The starting design is a 119-residue nanobody directed at the cysteine protease avirulence protein AvrRpt2 from Burkholderia. Every structure and binding outcome here is computed, and none has been measured.

Target sequence: MVDVRLNVPMVDQSGVKKTKSGSKALKNACWYAAACMVSYFHRPGPRLGIPALWRADQGLPSSRIPDLCAVEGLMVLNQPTSITPEWLAKVLTDFGPIWAAGKFLDRPDESDTEIGHVIVVTGIRQRIVHYNDPEGLPARTMLLSTLDTGRHQPDGLLVKAPDCY

Starting design: EVQLVESGGGLVQPGGSLTLSCAASGFTVSSYFMAWYRQAPGKKRELVAGIFTDGDAFYMDSVKGRFTISRDNAKNSVYLQMNSLRAEDTAVYYCATYILNRLINKRVWGQGTLVTVSS

In silico complex, binder last:
């Protein structure tokens, strides 16, 4: 039975809990918050390169995924044709939480035109995927089939590179 | 194949200057984000400065105003100009990039060049 669960710190994409009306620009920040969650799982501390990539009026273009990887020490996973529980469990075990871009909103996506909404995959139990949503929603679940069909390909799954801890 | 080679390290007095060079082969530096990292003895490797493909650069706080990263596309090289050096800048400096294309998905590190700031 596949069962992997990681304790991943939650980062809310709104970020500034006291600025009630000042959070509009952070609607495009799911990729930013998700990258922070992955990095904080491995190594707490300030992020240097993510602010340089940040554009408040747009999400992360798919063309900038390599830049995110370079500045935050992430790498693009080689995605299988179909995601199995065993593959996902091995990735989580070997690399930690997964920055995952894709069609993961129940509503029109206003954050990015190409890669969709970004979540952080934190676990898998049989065919139930556990994740944190940067919209302030920790400990969420989806069917593995939802992750498999929704994920952005070929470069929508990122993990912390082992040589960057 | 793809390779980065750093040079220019050495012994320098506090307040002095050095220029580090990073020569790339097997890929074009203008197509990728390029960065300098450093690792002091007993510490984890840390990002010092980076330069994006559009020329935007950024720096860790402790080196802002003292260090400058630059790229020379004709020489396929990246540089780190280090001024007003301090003892805490003593480290092995590494040039690095992440190459992602249809054939390569790899983080590339140089071998490192030692900078020692000492009286």
């Amino acid at each position: 039975m596949v069962d992997v669960r990681l304790n991943v710190p939650m980062v809310d994409q709104s970020g500034v809990k006291k600025t009630k009306s000042g959070s509009k620009a952070l609607k495009n920040a799911c990729w930013y918050a998700a990258a922070c969650m992955v990095s904080y799982f491995h190594r707490p501390g300030p992020r240097l390169g993510i602010p340089a990539l940040w554009r408040a009026d747009q999400g992360l273009p798919s063309s900038r995924i390599p830049d995110l990887c370079a500045v935050e020490g992430l790498m693009v996973l080689n995605q299988p044709t179909s995601i199995t529980p065993e593959w996902l469990a091995k990735v989580l075990t070997d690399f930690g939480p997964i920055w995952a871009a894709g069609k993961f909103l129940d509503r029109p996506d206003e954050s990015d035109t190409e890669i969709g909404h970004v979540i952080v995959v934190t676990g898998i139990r049989q065919r139930i995927v556990h994740y944190n949503d940067p919209e302030g929603l920790p400990a969420r679940t989806m069917l593995l089939s939802t992750l498999d069909t929704g994920r952005h390909q070929p470069d929508g799954l990122l993990v912390k590179a082992p040589d960057c801890y | 194949e793809v390779q980065l080679v750093e040079s220019g390290g050495g012994l320098v007095q506090p307040g002095g200057s050095l220029t580090l060079s990073c020569a790339a082969s097997g890929f074009t530096v203008s197509s990728y984000f390029m960065a300098w990292y450093r690792q002091a003895p007993g510490k984890k490797r840390e990002l010092v400065a980076g330069i994006f493909t559009d020329g935007d650069a950024f720096y860790m706080d402790s080196v802002k105003g003292r260090f400058t990263i630059s790229r020379d596309n004709a020489k396929n090289s990246v540089y780190l100009q280090m001024n007003s050096l301090r003892a805490e800048d003593t480290a092995v400096y590494y040039c690095a990039t992440y190459i992602l294309n249809r054939l390569i998905n790899k983080r590339v590190w140089g071998q490192g060049t030692l900078v020692t700031v000492s009286s």

Residues are numbered sequentially along each chain, not by an antibody scheme. The binder's Phe33 (CDR1), Phe52 and Phe58 (both CDR2) gather around target Val71 on a largely helical surface. In CDR3, Tyr98 and Asn105 hydrogen-bond to the backbone of target Val76 in a neighbouring strand, Leu100 lies alongside, and Arg107 makes further bonds to the target backbone. Framework residues reach target Arg43, Leu48 and Asp163. Each candidate is compared with its parent sequence, the best design up to that point.

## Candidate 1: Phe52Leu

The Phe52Leu variant, modelled in complex with the target, is seemingly a weaker binder. Leucine keeps the ring's contacts with target Leu53 and Asp67 but loses target Ala52 and Val71. New salt bridges from binder Asp54 to target Arg55 and Arg64 apparently cannot make up for the reduced nonpolar cover.

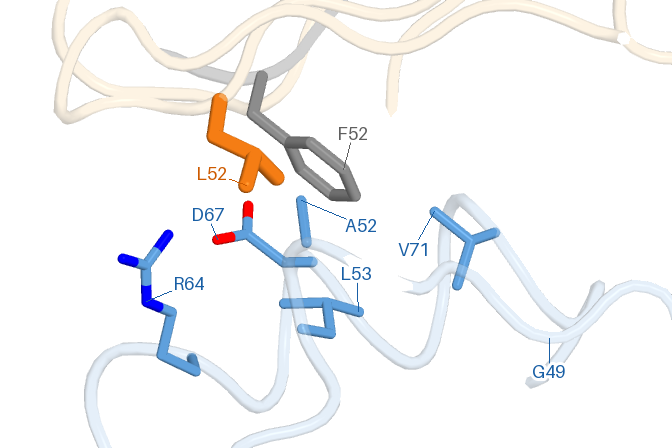
Phe52Leu near target Ala52, Leu53, Asp67 and Val71, with the old side chain gray, the new one orange and target residues blue. Only one of the repeated predictions is pictured each time, with dashes for its possible hydrogen bonds; the description keeps to bonds found in a majority of the models.

## Candidate 2: Tyr98Phe/Asn105Ser

Modelling suggests that, upon Tyr98Phe/Asn105Ser, the binder loses much of its affinity. No reliable bound arrangement emerges. Removing the tyrosine hydroxyl and shortening the asparagine could break both bonds to the backbone of target Val76, though the two effects cannot be separated.

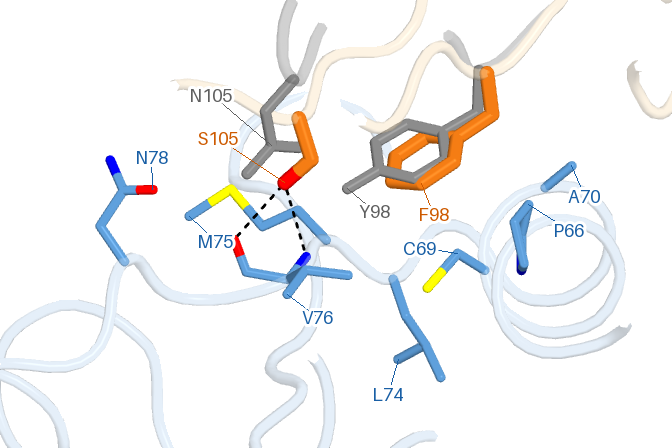
Tyr98Phe/Asn105Ser beside target Met75, Val76 and Asn78.

## Candidate 3: Asn105Met

Asn105Met is predicted to leave the binder holding the target far less tightly. The binder's placement is again uncertain. Methionine lacks the amide that can bond to the backbone of target Val76, which suggests that this polar link helps to seat CDR3.

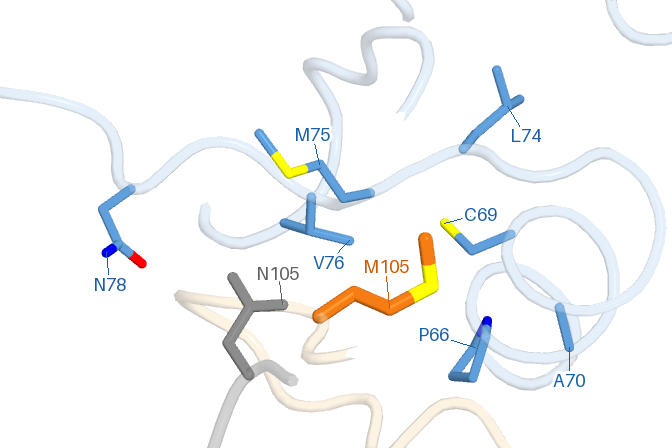
Asn105Met laid onto the parent's pose, near target Val76 and Asn78.

## Candidate 4: Leu100Trp

In the modelled complex, the Leu100Trp variant appears to be a stronger binder. Leucine touches target Pro66 and Val76, whereas tryptophan gives up the proline, keeps the valine and extends to target Pro154 and Asp155. The reach of the large indole ring may explain the gain. This becomes the parent sequence.

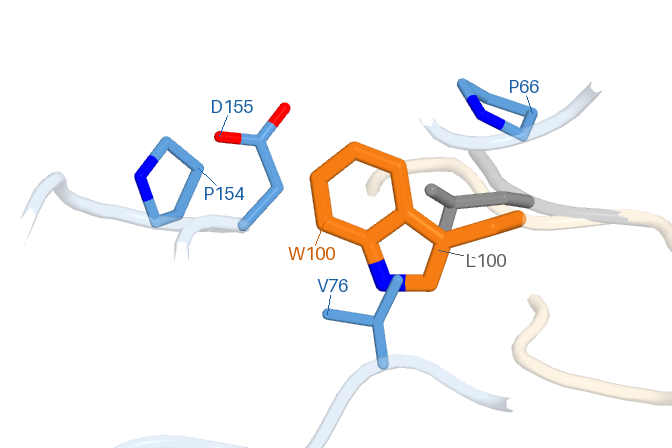
Leu100Trp among target Pro66, Val76, Pro154 and Asp155.

## Candidate 5: Phe33His/Phe52Leu

The calculations suggest that Phe33His/Phe52Leu costs the binder a great deal of affinity. The more polar histidine retains target Ala70 but loses target Val71, while Leu52 only grazes target Arg64 and Asp67. Both positions thus withdraw from the same hydrophobic valine. Phe52Leu is already unfavourable alone, so the histidine's share is unclear.

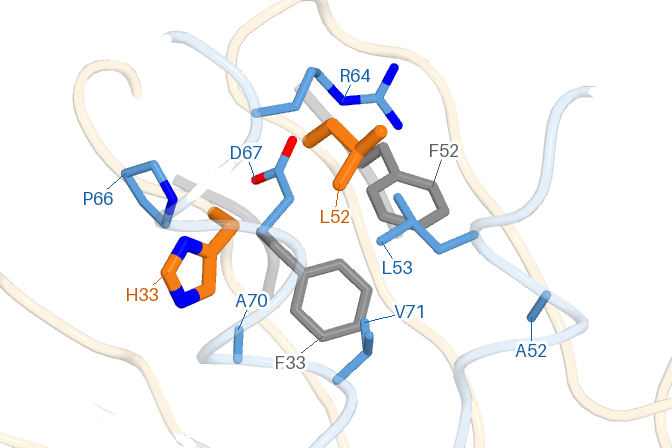
Phe33His/Phe52Leu facing target Arg64, Asp67, Ala70 and Val71.

## Candidate 6: Phe58Tyr/Asn105Arg

Phe58Tyr/Asn105Arg is expected to leave binding much looser. The complex is too uncertain for new contacts to be read. One mutation adds a hydroxyl to a ring lying against target Ala52 and Val71, and the other puts a long, charged chain beside target Val76. Losing Asn105 may be enough, as in candidate 3, but Tyr58 could contribute.

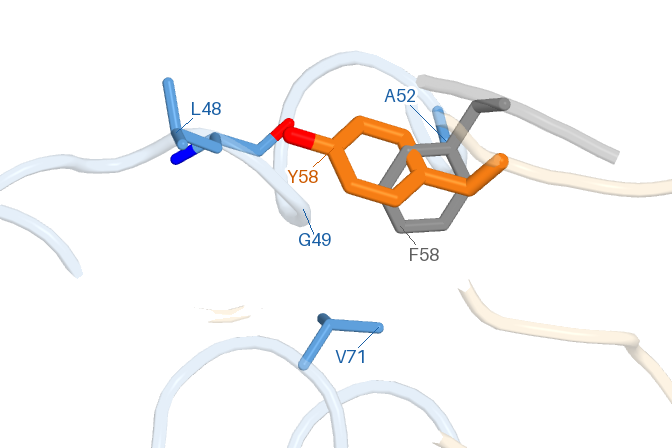
Phe58Tyr near target Leu48, Gly49, Ala52 and Val71.

## Candidate 7: Phe58Leu/Arg107Lys

Modelled with the target, the Phe58Leu/Arg107Lys variant looks a far weaker binder. Leu58 merely brushes the patch around target Ala52 and Val71. Lys107 preserves the charge but loses arginine's bonds to the backbone of target Cys69, Ala70 and Leu74. Either loss could matter.

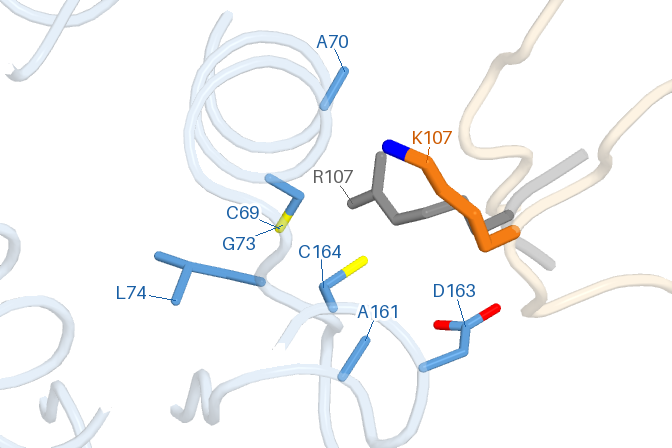
Arg107Lys beside target Cys69, Ala70, Leu74 and Asp163.

## Candidate 8: Phe52Tyr

Modelling indicates that the binder loses affinity with Phe52Tyr. Both rings contact target Ala52, Leu53, Asp67 and Val71, so the contacts do not explain the drop. An added hydroxyl may be costly to bury on this mostly nonpolar patch.

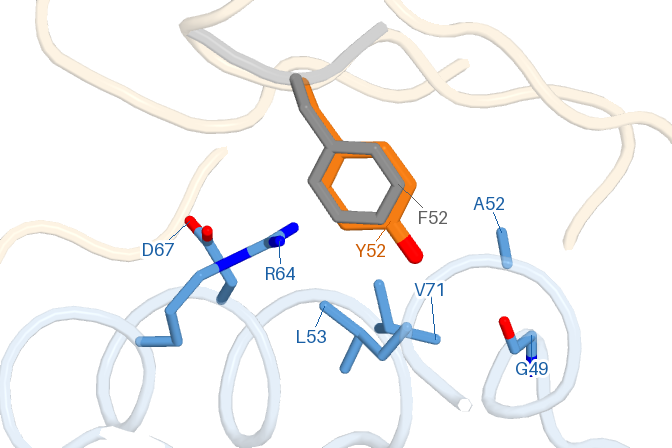
Phe52Tyr against target Ala52, Leu53, Asp67 and Val71.

## Candidate 9: Phe52Tyr/Tyr98Ile

By prediction, Phe52Tyr/Tyr98Ile leaves the binder far less tightly bound. No dependable pose is found, although Phe52Tyr alone keeps one. That points towards Ile98, which has neither the ring that lies on target Cys69, Ala70 and Met75 nor a hydroxyl for target Val76.

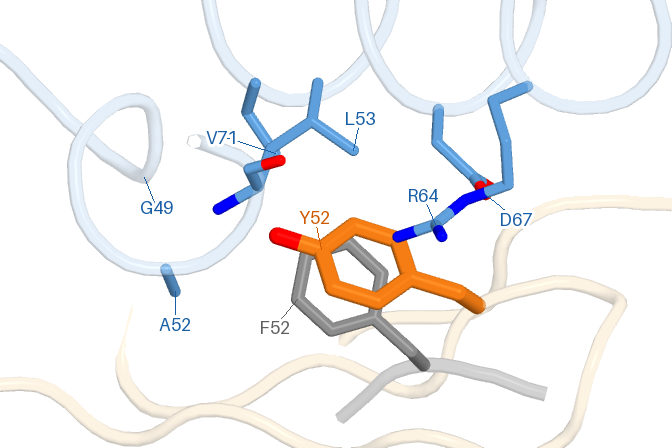
Phe52Tyr with target Ala52, Leu53, Arg64 and Val71 around it.

## Candidate 10: Tyr98Leu

The Tyr98Leu variant, as modelled, seems a much weaker binder. This mutation alone leaves the binder without a convincing placement. Hydrophobicity is apparently insufficient here: tyrosine both covers the surface around target Met75 and bonds to the backbone of target Val76.

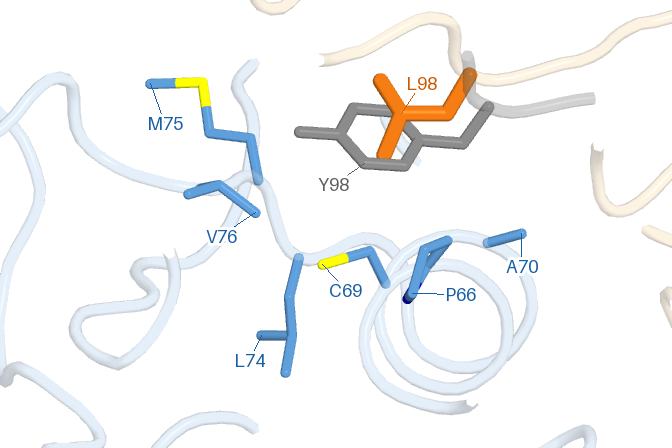
Tyr98Leu near target Cys69, Ala70, Met75 and Val76.

## Candidate 11: Phe33Ala

Modelling suggests that, upon Phe33Ala, the binder gains affinity. The ring's contacts with target Ala70 and Val71 give way to contact with target Asp67. This exchange does not obviously explain a gain, but a small side chain may let neighbouring residues settle better against the helix. The parent sequence now carries Ala33 and Trp100.

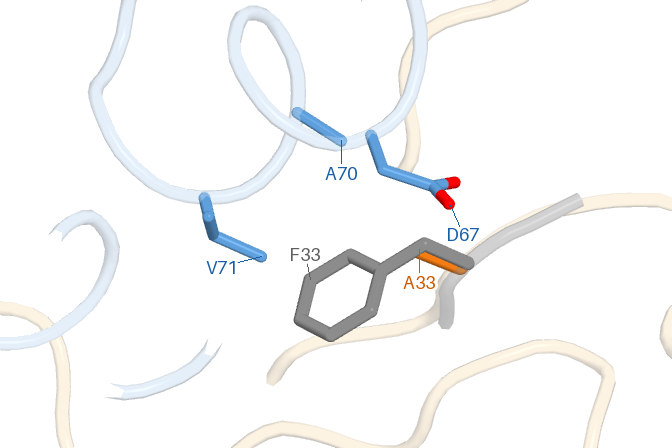
Phe33Ala facing target Asp67, Ala70 and Val71.

## Candidate 12: Tyr98Phe/Trp100Ser

Tyr98Phe/Trp100Ser is predicted to loosen binding greatly. The resulting pose cannot be trusted. Phe98 has no hydroxyl for the backbone of target Val76, and serine is presumably too small to span target Val76, Pro154 and Asp155. Neither mutation is tested alone.

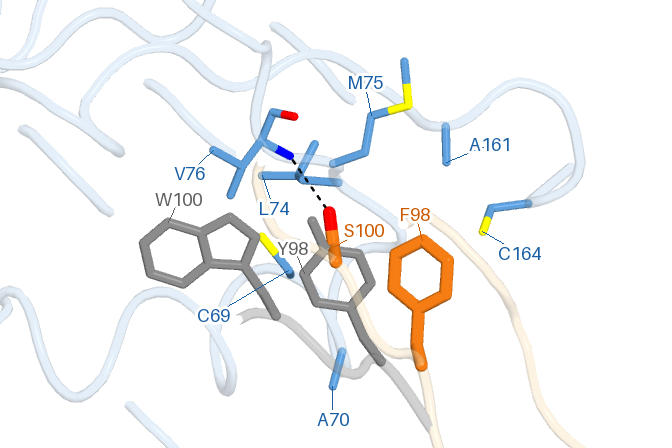
Tyr98Phe/Trp100Ser with target Cys69, Ala70, Met75 and Val76.

## Candidate 13: Phe58Leu

In complex with the target, the modelled Phe58Leu variant is seemingly a weaker binder. Leucine still meets target Ala52 and Val71 but no longer reaches target Leu48. The broader ring probably bridges these hydrophobic side chains better.

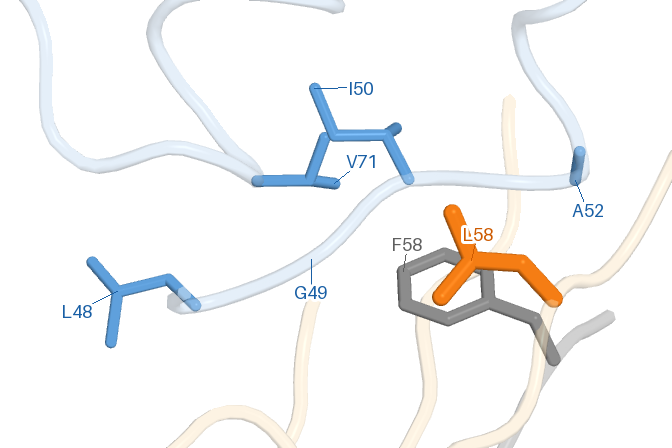
Phe58Leu beside target Leu48, Ala52 and Val71.

## Candidate 14: Arg107Ala

The calculations indicate that Arg107Ala strips away much of the binder's affinity. Alanine makes no lasting target contact, so the bonds to the backbone of target Cys69, Ala70 and Leu74 vanish. Binder Trp109 also loses its bond to target Asp163. Gains elsewhere, including a bond from binder Asn105 to target Asn78, apparently cannot offset the vacated site.

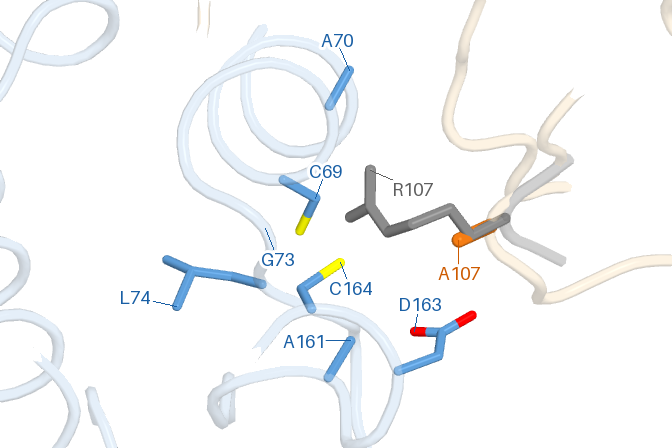
Arg107Ala near target Cys69, Ala70, Gly73 and Leu74.

## Candidate 15: Trp100Leu/Arg107Phe

Trp100Leu/Arg107Phe is expected to leave the binder holding the target more tightly. The restored Leu100 touches target Pro66 and Asp155. Phe107 trades arginine's hydrogen bonds for packing against target Cys69, Ala70, Gly73, Leu74 and Ala161, so a flat ring may stand in for the flat guanidinium group.

The framework contacts shift too. Binder Tyr37 bonds to the backbone of target Gly73, and binder Lys44 moves from target Arg43 to target Asp163 and Cys164. Binder Arg45 and Trp109 lose their bonds to target Arg43 and Asp163, respectively. Neither mutation is isolated in this background, and both pass into the parent sequence.

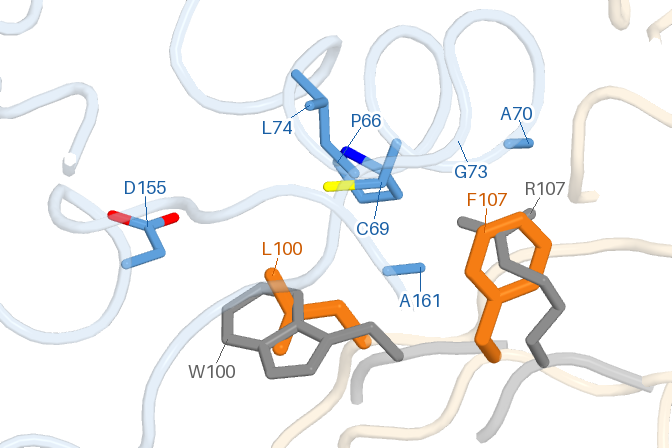
Trp100Leu/Arg107Phe among target Pro66, Cys69, Gly73, Leu74, Asp155 and Ala161.

## Candidate 16: Phe107Met

The Phe107Met variant, modelled on the target, appears to be a weaker binder. Of the ring's contacts, methionine retains only target Ala70. A flexible hydrophobic chain seems to fill this site less well than a rigid, flat group.

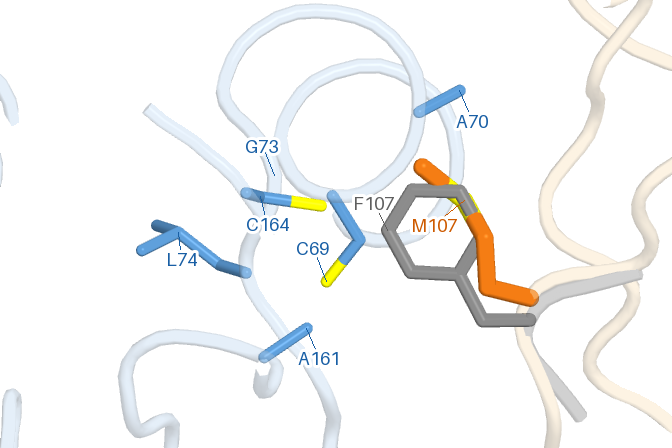
Phe107Met beside target Cys69, Ala70, Leu74 and Ala161.

## The resulting design

Candidate 15 is the best overall and is predicted to bind far better than the starting design. With position 100 back at leucine, its net change is Phe33Ala/Arg107Phe.

Final sequence: EVQLVESGGGLVQPGGSLTLSCAASGFTVSSYAMAWYRQAPGKKRELVAGIFTDGDAFYMDSVKGRFTISRDNAKNSVYLQMNSLRAEDTAVYYCATYILNRLINKFVWGQGTLVTVSS

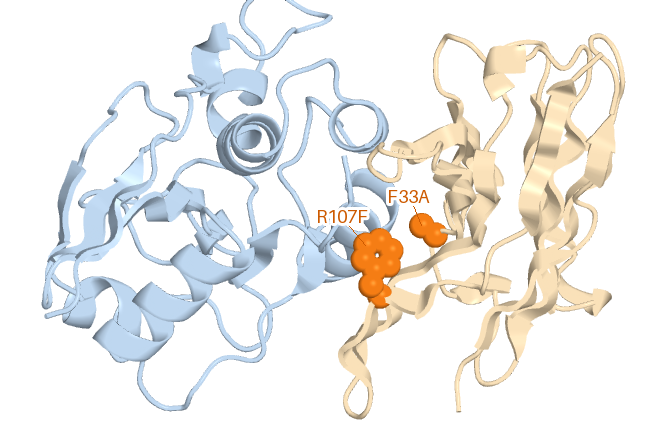
The whole final complex, with the target pale blue, the binder pale orange and the Phe33Ala/Arg107Phe side chains as orange spheres.

## What the target wants

The predictions favour a binder that hydrogen-bonds to the strand at target Val76 and covers the adjoining nonpolar surface with rings. Binder Tyr98 and Asn105 supply those bonds, and every candidate that alters either loses a reliable pose. Phenylalanine is preferred at binder positions 52 and 58, over target Leu48, Ala52, Leu53 and Val71. Binder position 107 favours a large, flat group, with phenylalanine in the best design. Position 33 does better with alanine than phenylalanine, and position 100 accommodates leucine or tryptophan.

The changes to avoid, on these predictions, are aliphatic replacements for the rings at 52, 58 and 98, an added hydroxyl at 52, long substitutes for Asn105, and alanine or methionine at 107.